The target is a response regulator from Betaproteobacteria, possibly a single domain of it: MKIFLVEDSEVILVHLRHIVSEMPGAVVLGEANRQDDAVAGIAVTRPDVVILDLGLAQGNGIEVLRHVRPLQPALRFIVLSNKTAEQYRNRCLDLGAHLFLDKARDLENLPRHLAALEVRPAN

The starting binder is an 88-residue miniprotein: SRRRKISKEFREAKREFLAAYLPLAIAINSGDARPELYERYLKARRKYERVLRKYFDPEEVRRIIRSYERGIAYIEREARRRRRRRRR

Structure prediction before any mutation:
């Protein structure tokens, strides 16, 4: 499982890399904390999953989802956000996010969610 | 444990490191990664590692660097696999 991290918090990035390092067959291919870098990095590395924060140092995560999702239909987005208002959740899901998770409550469950995303051909 | 707030110095070093990463990843994927791109990446990564040590424990820093190394190694293996398939 190839993972790309879009996150502005270095503390969270360190934790996410630790989580992935404990998952057999998972590797982090790159990271970005700015919208433009995220779009470019995802295009280059072609991950299976993007873990996406909505609050970025430049731009916003919803725009990353909007720009990338149509170009890579098999790519799955897990939104991991402190902004948990229903409006943000609904907007991300409408744009094709696979999951919307709360950083405060769901971070410890992230390995379970990633394991459930076993690669399956679209038939 | 004890995590400091991220400084401007940290953000600048991180940005320089990531700016060196992307051109290298592109070149690896196209089979055209010259030694100069690796050198620039490793130099920027060492500078970023020094800044990381100001804010994170030594074991955390080693895990972070190892994670970056694994990512590049994966990209290199994938690019080699694609080139071998083309030779047929």

The site spans a target helix bearing Glu10, Val14, Arg17 and His18, strands bearing Lys2, Val27 and Glu31, and a further helix bearing Val44. The binder meets it with three helices and a loop. Each candidate carries substitutions in the working design, the best binder so far. All structures and binding outcomes here are computed, and none has been measured.

## Position 56

Binder Phe56, in the loop, rests against target Glu10 and Val14. Is predicted binding impaired by changing phenylalanine 56 to leucine?

No, it is preserved, and the working design stays. Leucine only grazes target Val14, so the ring's packing seems dispensable in this setting.

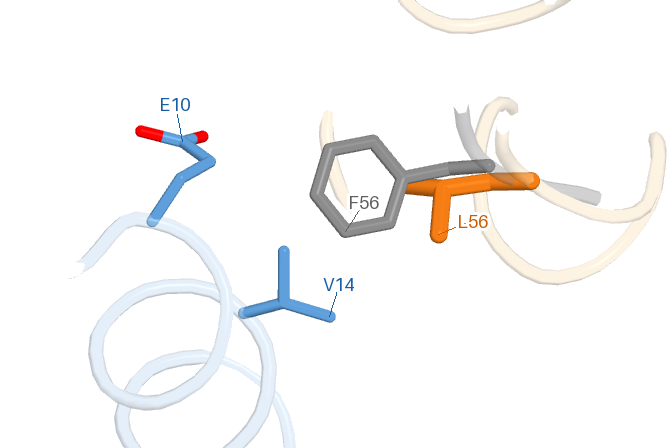
Phenylalanine 56 to leucine beside target Glu10 and Val14, with the old side chain gray, the new one orange and target residues blue. The close-ups each come from a single predicted structure, whose polar contacts are dashed; only those that persist from model to model count as bonds in the text.

## Positions 3 and 15

In the binder's first helix, Arg3 has no lasting contact, while Arg15 lies near the like-charged target Arg34. What affinity change is expected from arginine 3 to tyrosine with arginine 15 to lysine?

None to speak of, and neither is kept. Neither new side chain engages the target steadily, and any relief from repulsion appears too small to matter.

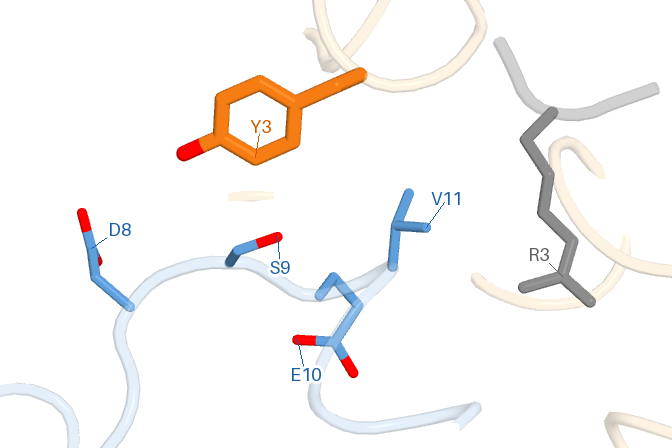
Arginine 3 to tyrosine near target Asp8, Ser9, Glu10 and Val11, with the old binder overlaid on the new pose.

## Positions 63 and 70

In the binder's third helix, Arg63 leans on target His18, and Arg70 brushes target Ser21 and Val27. Is arginine 63 to leucine with arginine 70 to glutamate worth pursuing?

Yes, it is predicted to bind far better and becomes the working design. Leu63 lies against target Arg17 and His18, while Glu70 just reaches target Val27. Binder Glu60 and Ser67 gain packing on target Val14 and Arg17, respectively. Less positive charge near the target's Arg17 and Lys2 may help, but this candidate cannot divide the credit.

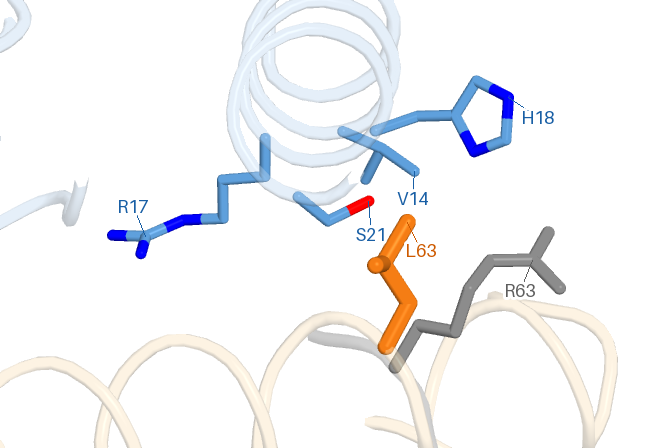
Arginine 63 to leucine among target Val14, Arg17, His18 and Ser21.

## Position 78

Farther along that helix, binder Glu78 packs against target Lys2 and forms a salt bridge with it. Which is predicted to bind more tightly, the working design or a candidate changing glutamate 78 to threonine?

The working design, by a wide margin. Short, uncharged threonine makes no steady contact, and binder Tyr74 loses a hydrogen bond to the backbone of target Met1. The charge pair probably secures this end of the helix.

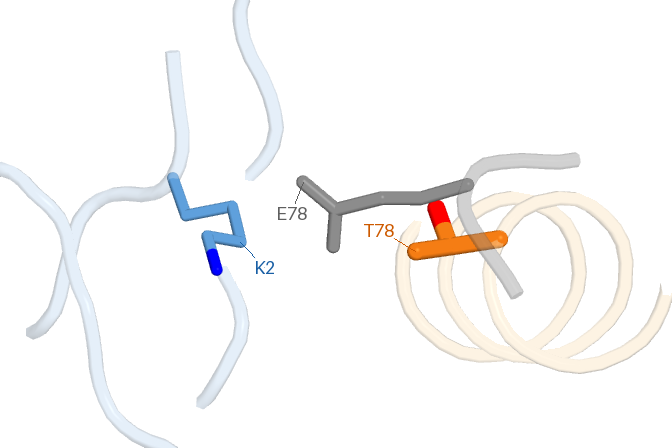
Glutamate 78 to threonine beside target Lys2.

## Positions 60 and 78

Binder Glu60 touches target Val14, and binder Glu78 pairs with target Lys2. Does glutamate 60 to valine with glutamate 78 to glycine impair modelled binding?

Yes, severely, and the candidate is dropped. The model cannot place it reliably. Losing the salt bridge could be enough, given the threonine result, so the valine's own effect is unknown.

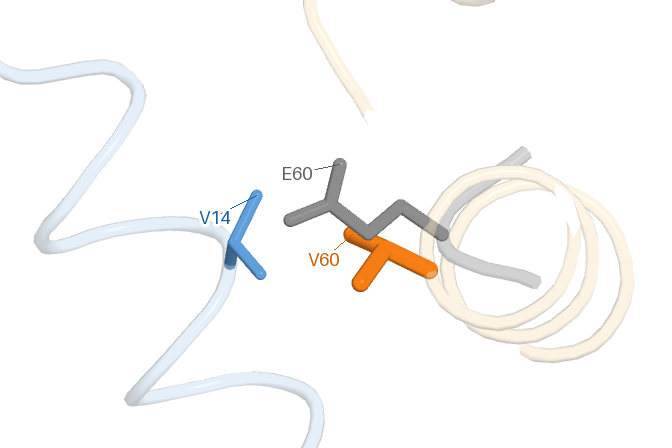
Glutamate 60 to valine beside target Val14.

## Position 67

Binder Ser67, in the third helix, sits against target Arg17 and hydrogen-bonds to it. What is the expected affinity change for serine 67 to glutamate?

A large decrease, so serine stays. No dependable binding arrangement emerges. Although glutamate could in principle pair with arginine, the space may admit only a small side chain.

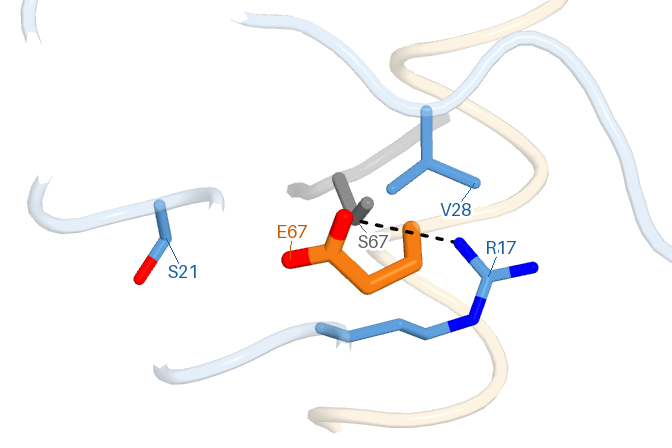
Serine 67 to glutamate near target Arg17, Ser21 and Val28.

## Position 64

One turn earlier, binder Ile64 contacts target Val14. Is isoleucine 64 to valine worth pursuing for binding?

Yes, it is predicted to bind better and is carried forward. Valine touches both Val14 and Arg17 of the target. Binder Asn29 gains a hydrogen bond to the backbone of target Val44, while some other first-helix contacts fade. One carbon fewer may let the helix seat more snugly.

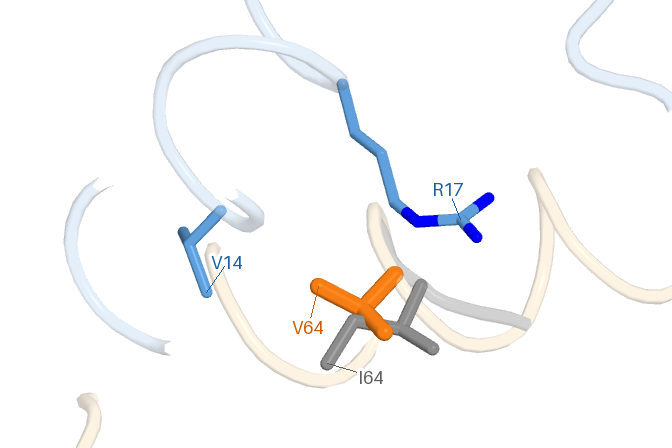
Isoleucine 64 to valine beside target Val14 and Arg17.

## Positions 70 and 75

Binder Glu70 skims target Val27, and binder Ile75 skims target Leu29 and Thr45. Which has the stronger computed binding, the working design or one changing glutamate 70 to aspartate and isoleucine 75 to proline?

The working design, by far. The candidate's placement is uncertain. Proline, which breaks a helix's backbone hydrogen bonding, is the likelier cause, though the aspartate is not tested alone.

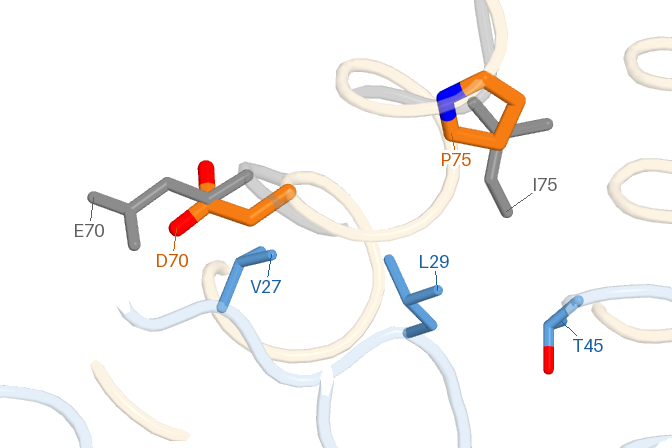
Glutamate 70 to aspartate and isoleucine 75 to proline near target Val27, Leu29 and Thr45, with the candidate overlaid on the earlier design's pose.

## Position 71

Binder Gly71, in the third helix, lightly touches target Val27, Val28 and Leu29. Is predicted binding impaired by glycine 71 to alanine?

No, it holds level, and glycine remains. The added methyl meets target Leu29, but binder Asn29 and Tyr48 lose their hydrogen bonds to target Val44 and Glu10. Gains and losses seem to cancel.

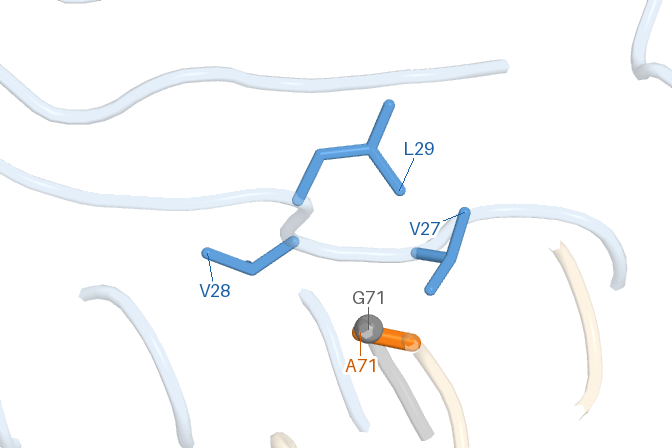
Glycine 71 to alanine against target Val27, Val28 and Leu29.

## Position 63

Binder Leu63 covers target Arg17 and His18. What affinity change is expected from returning leucine 63 to arginine?

Hardly any, and leucine is retained. Arginine packs against target His18 and hydrogen-bonds to it, perhaps offsetting lost contact with target Arg17. This hints that position 70 drove the earlier paired gain, although Val64 has since changed the setting.

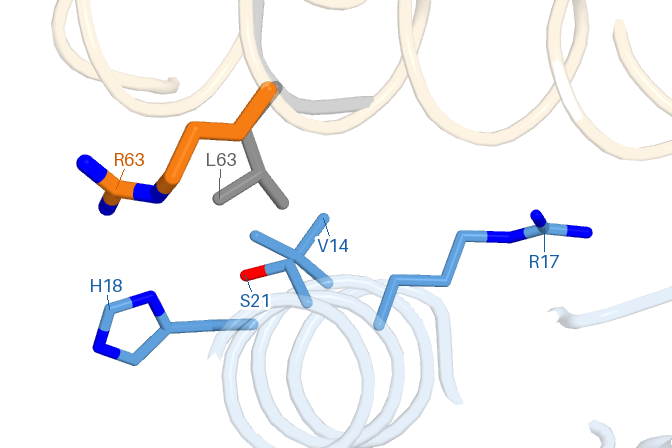
Leucine 63 to arginine among target Val14, Arg17, His18 and Ser21.

## Position 71 again

Binder Gly71 still lies close to target Val27, Val28 and Leu29. Is glycine 71 to isoleucine worth pursuing?

No, it is predicted to bind far worse and is discarded. The model finds no convincing complex. The gap apparently accepts a methyl group but not a bulky branched side chain.

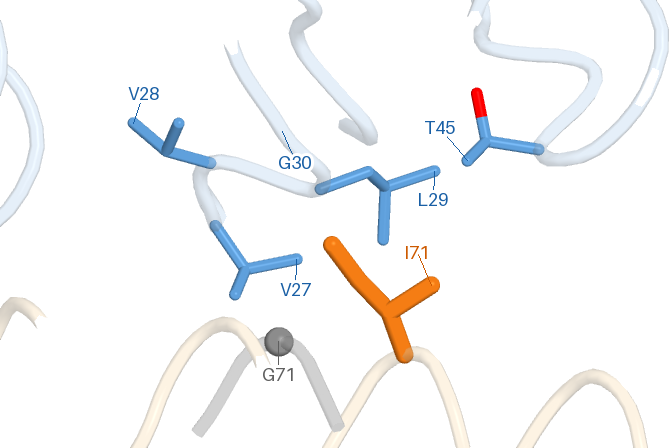
Glycine 71 to isoleucine near target Val27, Val28, Leu29, Gly30 and Thr45.

## Position 56 again

Binder Phe56 now spans target Glu10, Val11 and Val14. Which should bind more tightly in the model, the working design or a candidate changing phenylalanine 56 to lysine?

The working design wins by a large margin. The candidate has no trustworthy docked position. Lysine might complement target Glu10, but it probably covers the two valines poorly.

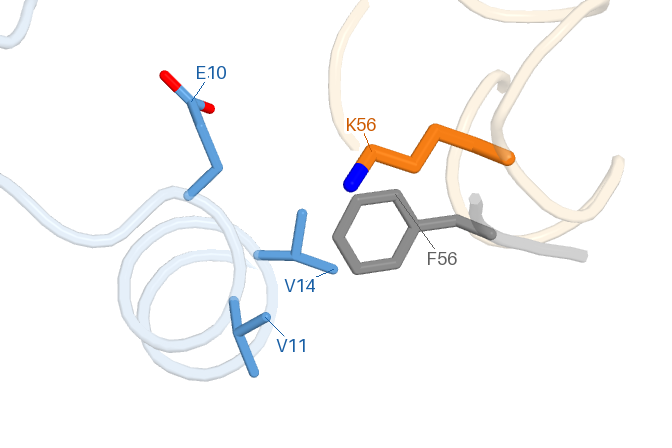
Phenylalanine 56 to lysine near target Glu10, Val11 and Val14.

## Positions 15 and 26

In the first helix, binder Arg15 touches target Arg34 despite their like charges, and binder Ile26 rests on target Val44. Does arginine 15 to asparagine with isoleucine 26 to valine impair predicted binding?

No, it is about the same, and neither is adopted. Asn15 grazes target Asn33, and Val26 keeps the hydrophobic contact. Again, removing the arginine pairing brings no evident benefit.

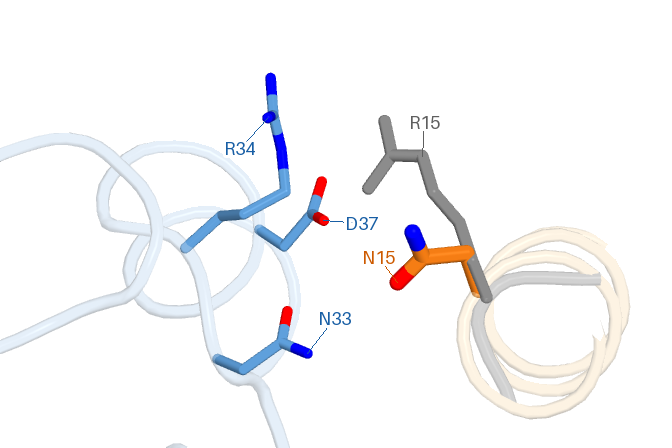
Arginine 15 to asparagine near target Asn33, Arg34 and Asp37.

## Leucine at position 56

Binder Phe56 continues to touch target Glu10, Val11 and Val14. What is the expected affinity change for phenylalanine 56 to leucine in the present working design?

A steep decrease, so phenylalanine stays. Leucine holds only target Val14, and binder Val64 loses its packing on target Val14 and Arg17. The same substitution was neutral at the start, which suggests that the interface has come to depend on the ring as its neighbors changed.

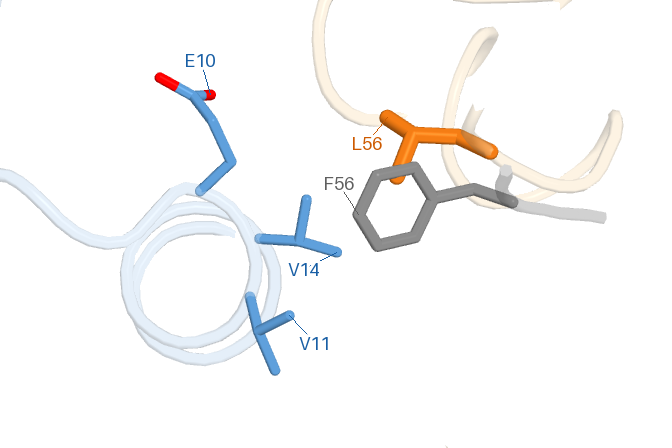
Phenylalanine 56 to leucine beside target Glu10, Val11 and Val14.

## Positions 21 and 56

Binder Tyr21, in the first helix, touches target Gly30 and hydrogen-bonds to the backbone of target Leu29, while binder Phe56 covers its usual patch. Is tyrosine 21 to phenylalanine with phenylalanine 56 to arginine worth pursuing?

No, its computed binding is much weaker, and it is set aside. How it would dock is unresolved. Losing the ring at 56 could explain this, leaving the value of the tyrosine hydroxyl unclear.

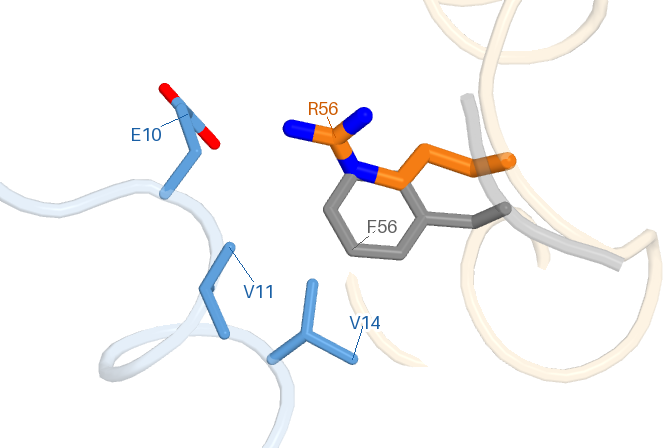
Phenylalanine 56 to arginine near target Glu10, Val11 and Val14.

## Position 25

Binder Ala25, in the first helix, only just reaches target Val44. Which is predicted to bind more tightly, the working design or a candidate changing alanine 25 to leucine?

The candidate, which becomes the working design. Leucine itself only brushes target Leu29, Gly30 and Thr45. Around it, binder Leu22, Asn29 and Ile75 gain packing on target Asp37, Val44 and Leu29, respectively, although binder Tyr21 loses its backbone hydrogen bond. The benefit may come from resettling these neighbors.

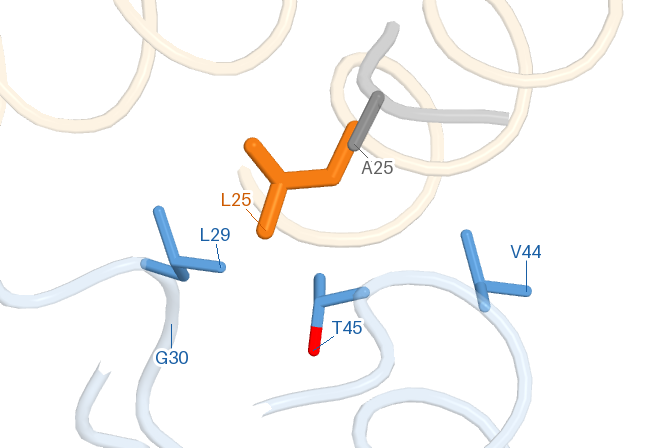
Alanine 25 to leucine among target Leu29, Gly30, Val44 and Thr45.

## Position 18

Binder Leu18, also in the first helix, makes glancing contact with target Glu31 and Asn33. Is modelled binding impaired by leucine 18 to aspartate?

No, it is roughly unchanged, and leucine stays. Aspartate sits near the like-charged target Glu31, and binder Lys14 loses its salt bridge to target Glu10. New hydrogen bonds, from binder Tyr21 to target Arg17 and binder Glu60 to target His18, may compensate.

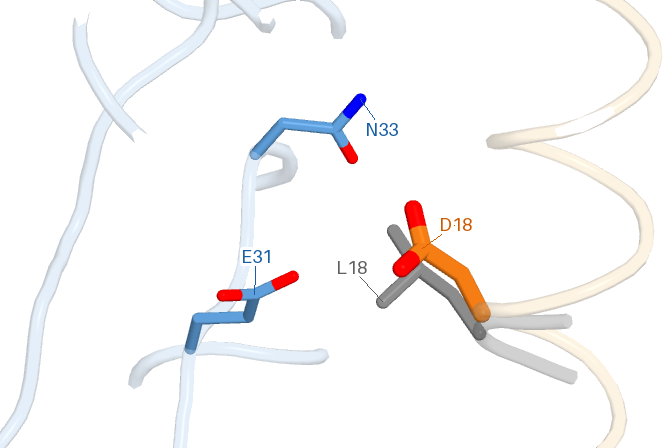
Leucine 18 to aspartate beside target Glu31 and Asn33.

## Positions 22 and 56

Binder Leu22 lies against target Asp37, and binder Phe56 against target Glu10, Val11 and Val14. What affinity change is expected from leucine 22 to phenylalanine with phenylalanine 56 to glutamate?

A large decrease, and both are rejected. Phe22 meets target Gly30 and Thr45 instead, while Glu56 scarcely reaches target Val14. The lost loop ring is a plausible cause, but the two effects cannot be separated.

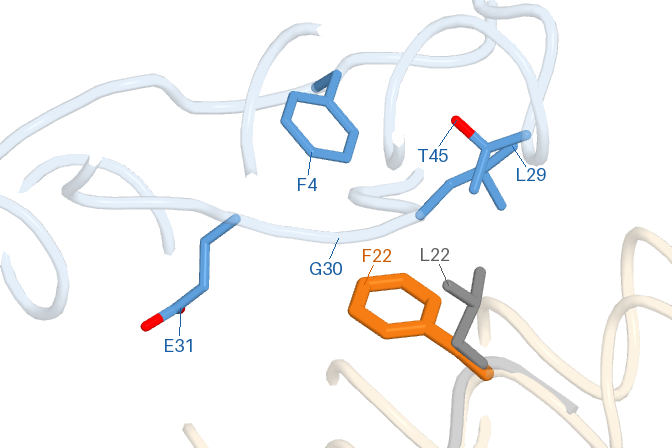
Leucine 22 to phenylalanine near target Phe4, Leu29, Gly30, Glu31 and Thr45, with the old binder overlaid on the new pose.

## What the predictions favor

The best design overall carries Leu25, Leu63, Val64 and Glu70. It has a confidently modelled interface and is predicted to bind far better than the start: SRRRKISKEFREAKREFLAAYLPLLIAINSGDARPELYERYLKARRKYERVLRKYFDPEEVRLVIRSYEEGIAYIEREARRRRRRRRR

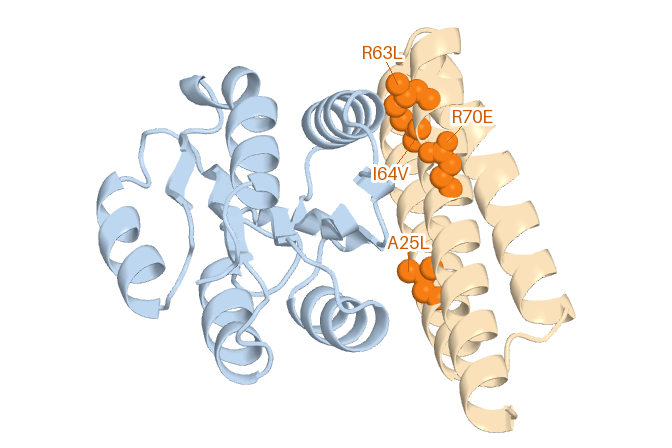
The final complex, with the target pale blue, the binder pale orange and side chains that differ from the start as orange spheres.

The predictions favor an aromatic ring at binder position 56, over target Glu10, Val11 and Val14, and compact side chains where the third helix runs close: valine at 64, serine at 67, and glycine or alanine at 71. They also favor glutamate at 78, toward target Lys2, though that contact is not a steady one in the final model. Leucine at 25 helps, and glutamate at 70 may, while 63 accepts leucine or arginine.

Binder Lys14, Tyr48 and Tyr68 supply polar partners for target Glu10 and Glu31, and binder Tyr74 covers target Lys2, Val27 and Leu29, but none is tested by substitution. Binder positions 3, 15, 18 and 26 appear tolerant of the changes tried.

The predictions argue against bulk at 67 or 71, losing the acid at 78, replacing the ring at 56 once its surroundings rely on it, and probably proline within the third helix.